Client: The target is bacterial ribose 5-phosphate isomerase B, or possibly one domain of it.

Its sequence is: MRVALAADHAGVTLKELVKPVLDEMGVTYEDFGTHSMEAVDYPDFAARVARDVAGGRSDRGILVCGTAIGMAMAANKVRGIRAAPVGDLATARLSRSHNDANILALGARVTPTDLALAIVRAFLTTTFEGGRHERRVRKIAALEDGAALERPMSSSSAVSHTS

The starting minibinder, 74 residues long, is: SEEVKHFAFNIAEPVFRTTFGWSDKDMEEYKKKMRKITERFKREGKKMTMDDAFKAMRKVRREVMKRIKEERKQ

This is the structural model for those sequences.
């Protein structure tokens, strides 16, 4: 298993504490930043992780900010991503088992450190159940195709007339 | 710096002790190795950035964990 990591300035210390958990689990990872307490724009880091996961290089992503909400919102704009903002063990497990979440988002200012590390373990070890949940996940993916179906058709009609 | 000390003593050390079961010996080895790196930066006239500190902490943690794993095999 390979994990993509990132955090903004509010999440950088928790991101560094996730690394020993991954090492203990034998999970490889890449850290996309940030690397200091200097203020950064979290969507830049969410996009790096989300693209890495969507492209198949990493199996899962972990994003850390103050509340998890911004990271999840930004990551969910990337096609194929299901980012879950998680604050407890039950939703960590359900995000995997029911929603096939591929990115975990943590809130360093709202989730105690020991709980956040337990959430990481639960997220990375819980399997997707499939069945009826797979049908619902496919409906989430279909929402991305709705934007693609709104492309202008006028140029395609012109090509049809020339053949 | 004060940010590095806060991370090390108030955030990271409790996690190493409680979550990973590090003994006093393990923590002393970690702190000794970290002091050597800090002293090297000082001798070279370099200021340790936060990123430098994170890289050093990660390297030293992996060395201590490797030694702990080898001892558990015996």
């Amino acid at each position: 298993m390979r994990v993509a990591l990132a955090a903004d300035h509010a999440g950088v210390t928790l991101k560094e504490l996730v690394k020993p958990v991954l090492d203990e689990m034998g999970v490889t990872y890449e850290d996309f930043g940030t690397h200091s307490m200097e203020a950064v724009d979290y969507p830049d880091f969410a996009a790096r992780v989300a693209r890495d996961v969507a492209g198949g290089r990493s199996d899962r992503g972990i994003l850390v900010c103050g509340t998890a909400i911004g990271m999840a919102m930004a990551a969910n704009k990337v096609r194929g991503i299901r980012a879950a903002p998680v604050g407890d063990l039950a939703t960590a497990r359900l995000s995997r088992s029911h929603n096939d979440a591929n990115i975990l988002a943590l809130g360093a200012r709202v989730t105690p450190t020991d709980l956040a590390l337990a959430i990481v373990r639960a997220f990375l070890t819980t399997t997707f159940e499939g069945g009826r949940h797979e049908r619902r996940v496919r409906k989430i993916a279909a929402l991305e195709d709705g934007a693609a179906l709104e492309r202008p058709m006028s140029s395609s009609s012109a090509v049809s007339h020339t053949s | 710096s004060e940010e590095v000390k806060h991370f090390a003593f108030n955030i990271a050390e409790p996690v190493f002790r409680t979550t990973f079961g590090w003994s006093d010996k393990d923590m002393e080895e970690y702190k000794k190795k970290m002091r050597k790196i800090t002293e090297r930066f000082k001798r070279e006239g370099k200021k340790m950035t936060m990123d430098d500190a994170f890289k050093a902490m990660r390297k030293v943690r992996r060395e201590v964990m490797k030694r702990i794993k080898e001892e558990r095999k015996q």

What is the site like?

Consultant: It is mostly helical. Target V12, L17, P20 and V21 offer nonpolar surface among T13 and the charged E16, K19, D23 and E24, while a loop supplies H35 and M37. The binder meets this surface with helices 1 and 3. All the structures are models, and every effect on binding comes from computation, not experiment.

Client: The first trial is F7→R, in helix 1. How does it fare?

Consultant: It is predicted to bind far more weakly than the start, which remains the baseline. Binder F7 lies against target T13 and L17, whereas the arginine variant has no reliable placement. A charged group probably suits that partly nonpolar patch poorly.

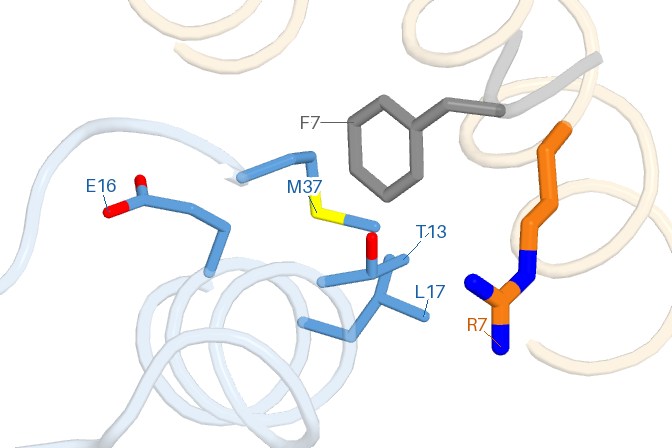
Binder F7→R with target T13, E16, L17 and M37; in close-ups, the old side chain is gray, the new one orange and target residues blue. Only one of the repeated predictions is pictured each time, with dashes for its possible hydrogen bonds; only those that persist from model to model count as bonds in the text.

Client: What about A12→V, in the same helix?

Consultant: The predicted effect is large and positive, so this becomes the baseline. Both alanine and valine only graze target L17. Elsewhere, binder T19, M57 and R58 gain packing against target L117, P20 and K19, respectively, while binder F7, M50 and D51 ease away from target L17, S36 and H35. The bulkier valine may adjust how the helices sit, since its own contact explains little.

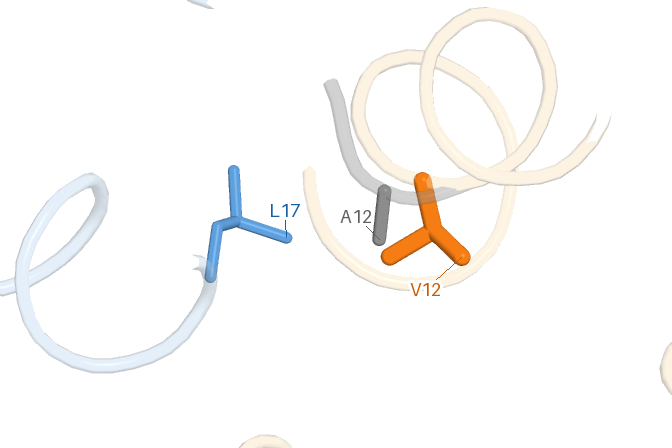
Binder A12→V beside target L17.

Client: And R58→M, in helix 3?

Consultant: That is computed to be strongly unfavorable. Binder R58 forms a salt bridge with target E16 and rests against target K19 despite their like charges. With methionine, the binder's position is uncertain. Losing the positive charge or polar tip may be responsible.

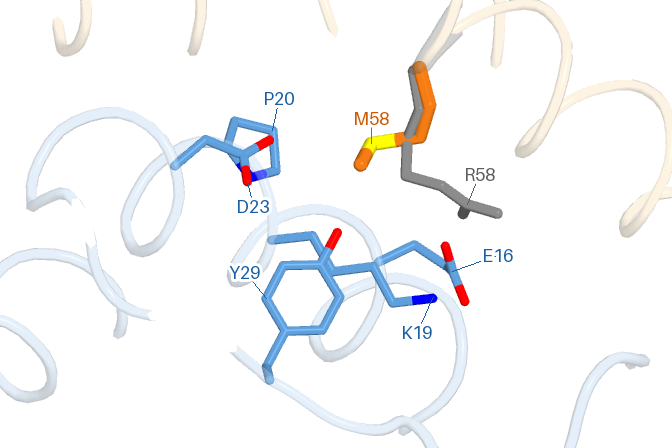
Binder R58→M, laid onto the earlier pose, with target E16, K19, P20, D23 and Y29.

Client: What does binder V12→S do?

Consultant: It is predicted to weaken binding greatly, so valine stays. Serine still brushes target L17, but binder T19 and M57 lose their packing against target L117 and P20, although binder F7 and M50 gain contacts. This suggests that nonpolar bulk here supports the interface indirectly.

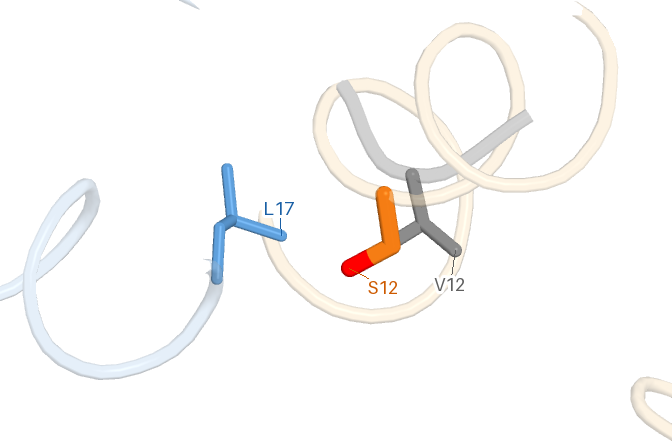
Binder V12→S beside target L17.

Client: How about E3→L in helix 1 together with M65→Y in helix 3?

Consultant: The pair has a large negative predicted effect. Binder E3 only skims target M37, and binder M65 has no consistent partner on the target, yet the variant cannot be placed reliably. The contacts do not explain this, and neither mutation can be singled out.

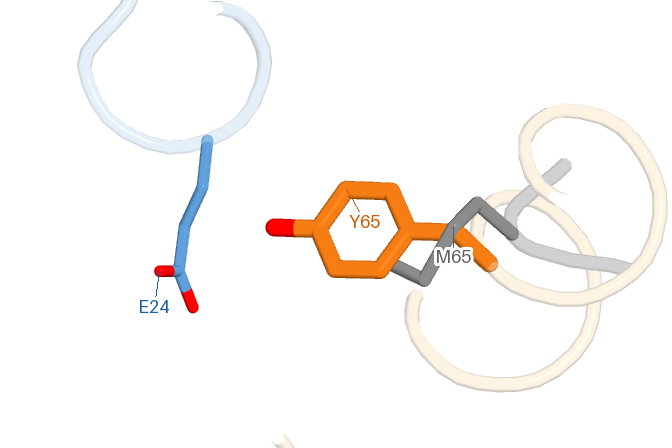
Binder M65→Y with target E24.

Client: What happens with F20→R, in helix 1?

Consultant: The variant is predicted to bind much more weakly. Binder F20 covers target P20, V21 and E24, and no dependable arrangement emerges with arginine. Although arginine could in principle pair with the glutamate, the proline and valine seem to need a hydrophobic face against them.

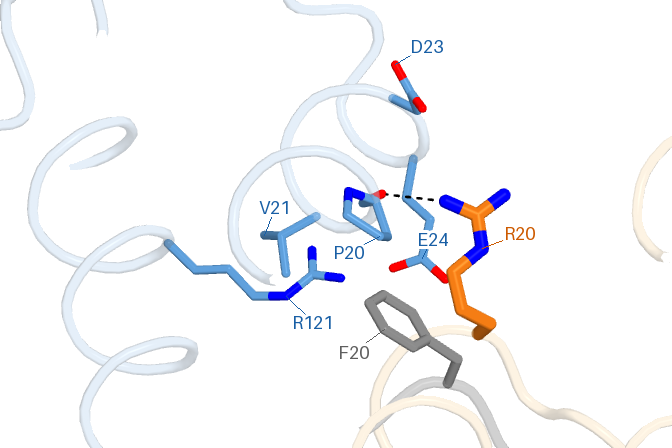
Binder F20→R with target P20, V21, D23, E24 and R121.

Client: And T19→L in helix 1 with F54→Y in helix 3?

Consultant: Together they are computed to be unfavorable. Leucine keeps threonine's contact with target L117 but loses its hydrogen bond to target D114. Tyrosine keeps the ring's packing against target V12, T13 and E16 and adds a hydrogen bond to T13. The lost bond or the cost of burying a hydroxyl could matter, but this trial cannot separate them.

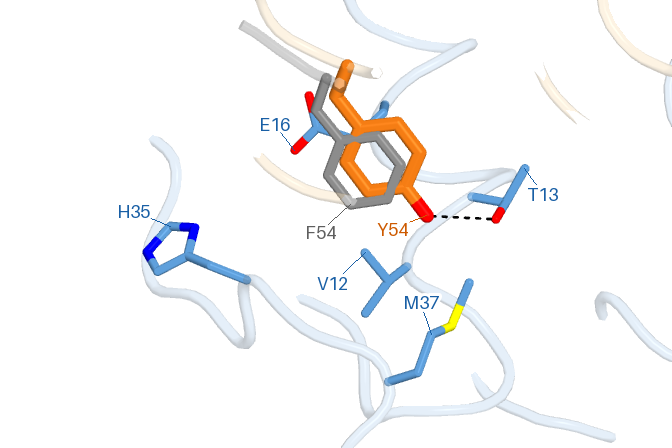
Binder F54→Y with target V12, T13, E16, H35 and M37.

Client: What if helix 3 takes both R58→L and R61→L?

Consultant: The predicted effect is negative. The arginines' salt bridges to target E16 and D23 disappear. Binder L58 still lies against E16, but L61 leaves target P20 and hardly reaches target L17. The binder shifts, and its F20 trades target V21 and E24 for L17. Polar side chains here may help hold the helices in register.

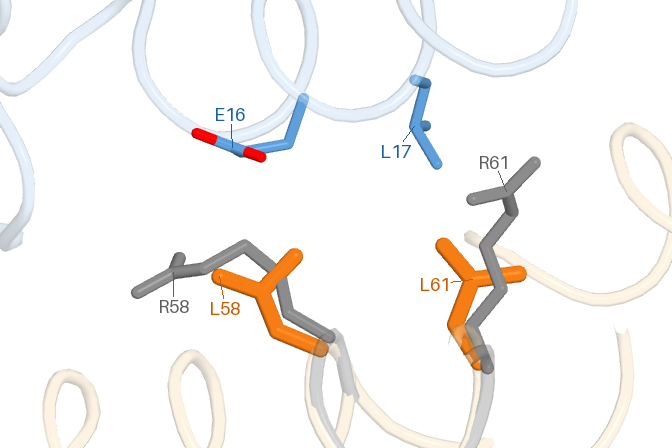
Binder R58→L and R61→L with target E16 and L17, the old binder laid onto the new pose.

Client: How does F16→R, in helix 1, compare?

Consultant: It is predicted to weaken binding sharply. Binder F16 makes only glancing contact with target P20, yet the arginine variant has no well-defined position. The ring may support the binder's own packing, though that is an inference.

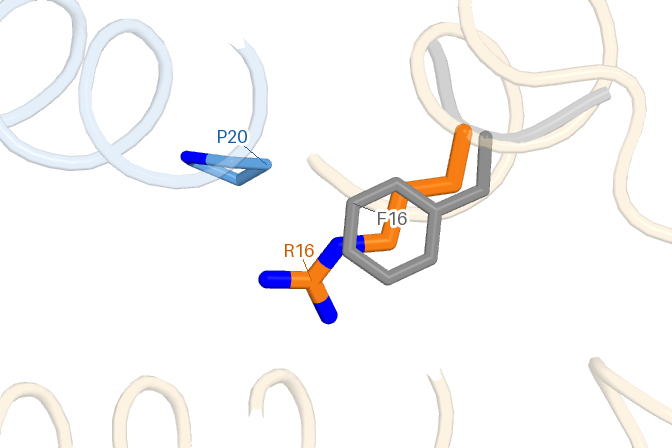
Binder F16→R beside target P20.

Client: What about F7→V combined with D51→T in helix 3?

Consultant: This combination is computed to be highly unfavorable. Binder F7 sits against target T13, whereas valine only grazes target T13 and M37. Binder T51 replaces a faint contact with a hydrogen bond to the backbone of target H35. Some contacts form elsewhere, but binder I11, T19 and M57 lose packing. Removing the ring is a plausible cause, although it is not isolated here.

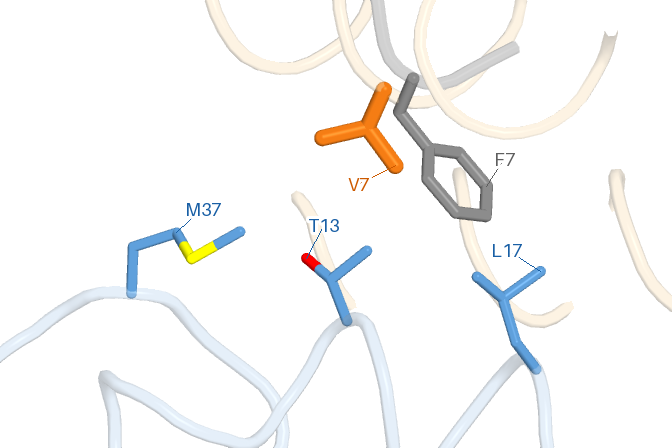
Binder F7→V with target T13, L17 and M37.

Client: And F54→A alone?

Consultant: It is predicted to bind more weakly. The ring spans target V12, T13 and E16, while alanine scarcely reaches E16. Binder E3 and F7 pick up contacts, but I11, T19 and M57 lose theirs. A methyl group is probably too small to cover this patch.

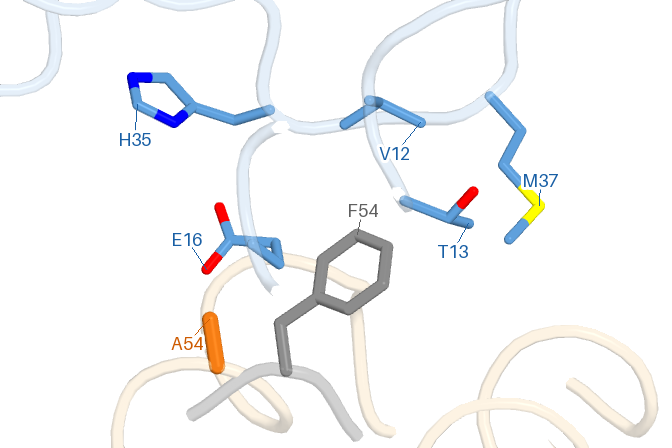
Binder F54→A with target V12, T13, E16, H35 and M37.

Client: What comes of T38→I in helix 2 with D51→E?

Consultant: The pair is predicted to strengthen binding, and both join A12→V in the baseline. The longer glutamate lies against target H35, which aspartate only brushed. Binder position 38 has no lasting target contact before or after, so any contribution is presumably through the fold. Neither mutation can take the credit alone.

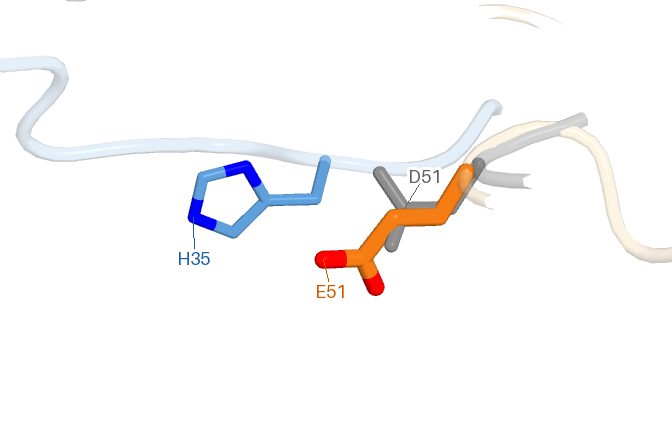
Binder D51→E beside target H35.

Client: How does F54→N do on that baseline?

Consultant: Its predicted effect is strongly negative. Phenylalanine's packing against target V12 and E16 is lost, and the binder sits differently, with asparagine hydrogen bonding to target K19 and H35 and touching D31. These polar contacts apparently cannot replace the ring's broad surface.

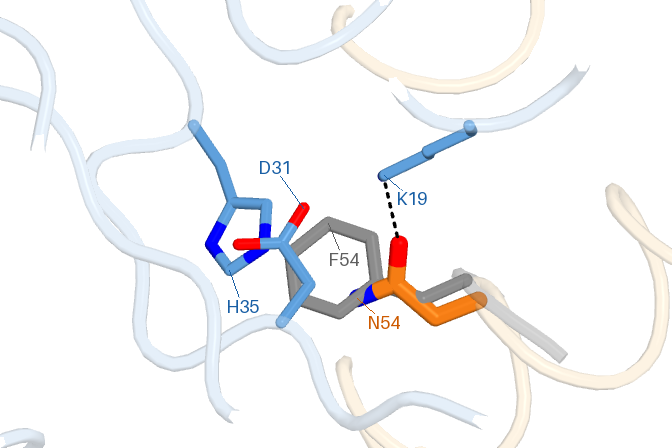
Binder F54→N with target K19, D31 and H35, the old binder laid onto the new pose.

Client: And R58→N with R61→K?

Consultant: That variant is computed to be unfavorable. Binder N58 keeps arginine's contact with target K19 and hydrogen bonds to target E16. Binder K61 stays against target P20 and bonds to its backbone, but lacks the salt bridge to target E24 that R61 makes in this baseline. Helix 3 gains other contacts, while binder I11 and V15 lose target T13 and L17. The losses may outweigh the gains, with each mutation's share unknown.

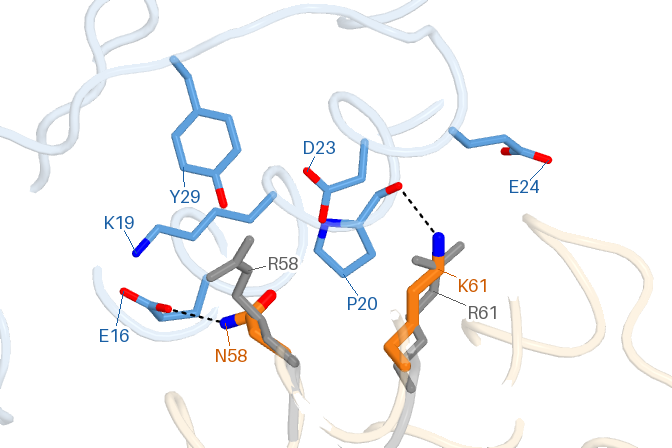
Binder R58→N and R61→K with target E16, K19, P20, D23, E24 and Y29.

Client: What about E51→N with F54→E?

Consultant: The design is predicted to bind far more weakly. Binder position 51 loses target H35, and position 54 leaves the patch at target V12. In a different binding arrangement, E54 forms a salt bridge with target K19 but sits near the acidic target E16 and D31. Repulsion and lost ring packing probably both contribute, though the mutations come together.

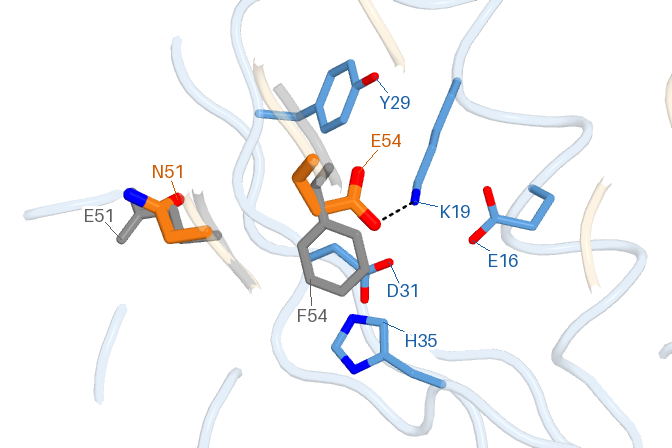
Binder F54→E and E51→N with target E16, K19, Y29, D31 and H35, the old binder laid onto the new pose.

Client: What does R61→H do alone?

Consultant: It is predicted to bind more tightly and becomes the baseline. Histidine stays against target P20 while giving up the salt bridge to target E24. Binder F7 and T18 gain packing against target L17 and D114, and binder T19 gains a backbone hydrogen bond to target R121, while binder I11, V15 and E51 each lose a contact. A compact ring against the proline may let helix 1 settle differently.

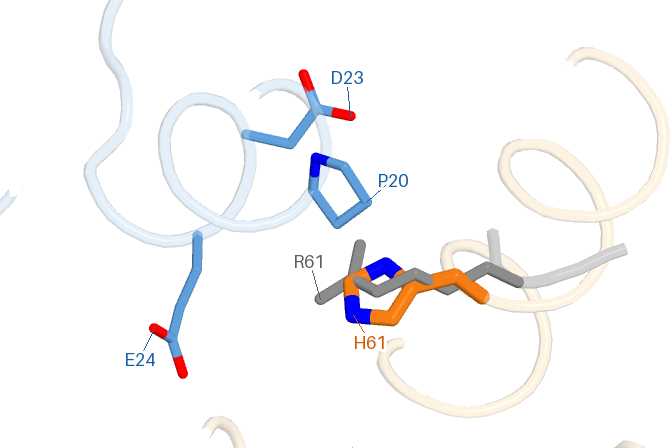
Binder R61→H with target P20, D23 and E24.

Client: And E51→N by itself?

Consultant: The predicted effect is essentially neutral, so the baseline keeps E51. Both side chains only skim target H35. That points to F54→E as the likelier problem in the earlier pair, although the baseline has since changed.

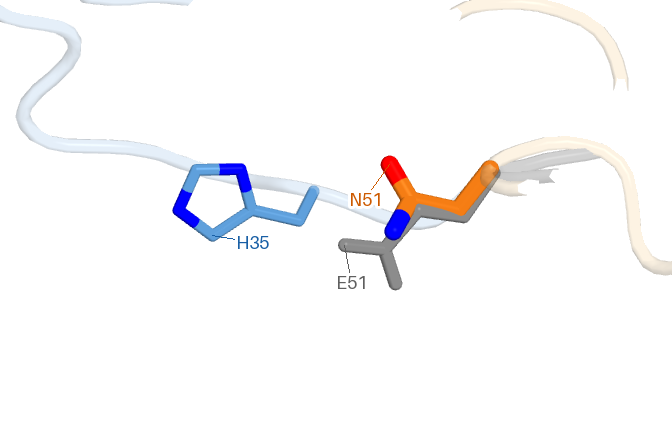
Binder E51→N beside target H35.

Client: Which design is best overall?

Consultant: The one carrying A12→V, T38→I, D51→E and R61→H. It is predicted to bind far more tightly than the start, and its interface is modelled with confidence.

Its sequence is: SEEVKHFAFNIVEPVFRTTFGWSDKDMEEYKKKMRKIIERFKREGKKMTMEDAFKAMRKVHREVMKRIKEERKQ

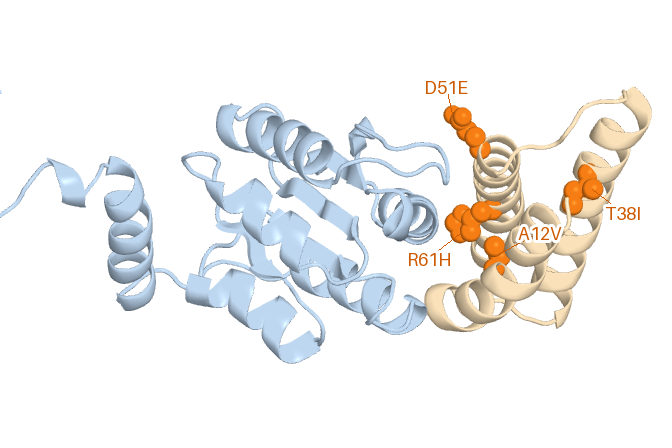
The whole final complex, with the target pale blue, the binder pale orange and side chains that differ from the start as orange spheres.

Client: What does this target want from a binder?

Consultant: The predictions favor aromatic coverage of its helical surface: binder F7 on target T13 and L17, F54 on target V12, T13 and E16, and F20 on target P20, V21 and E24. Binder F16, M57 and H61 also gather around target P20, while binder V15, T18 and T19 reach target T113, D114, L117 and R121.

They also favor arginine at binder position 58, opposite target E16, valine over alanine or serine at 12, and histidine over arginine at 61. Position 51 accepts glutamate or asparagine. They argue against arginine at binder positions 7, 16 and 20, and against small, strongly polar or acidic replacements at 54. In these models, a new hydrogen bond or salt bridge does not make up for losing a well-placed ring.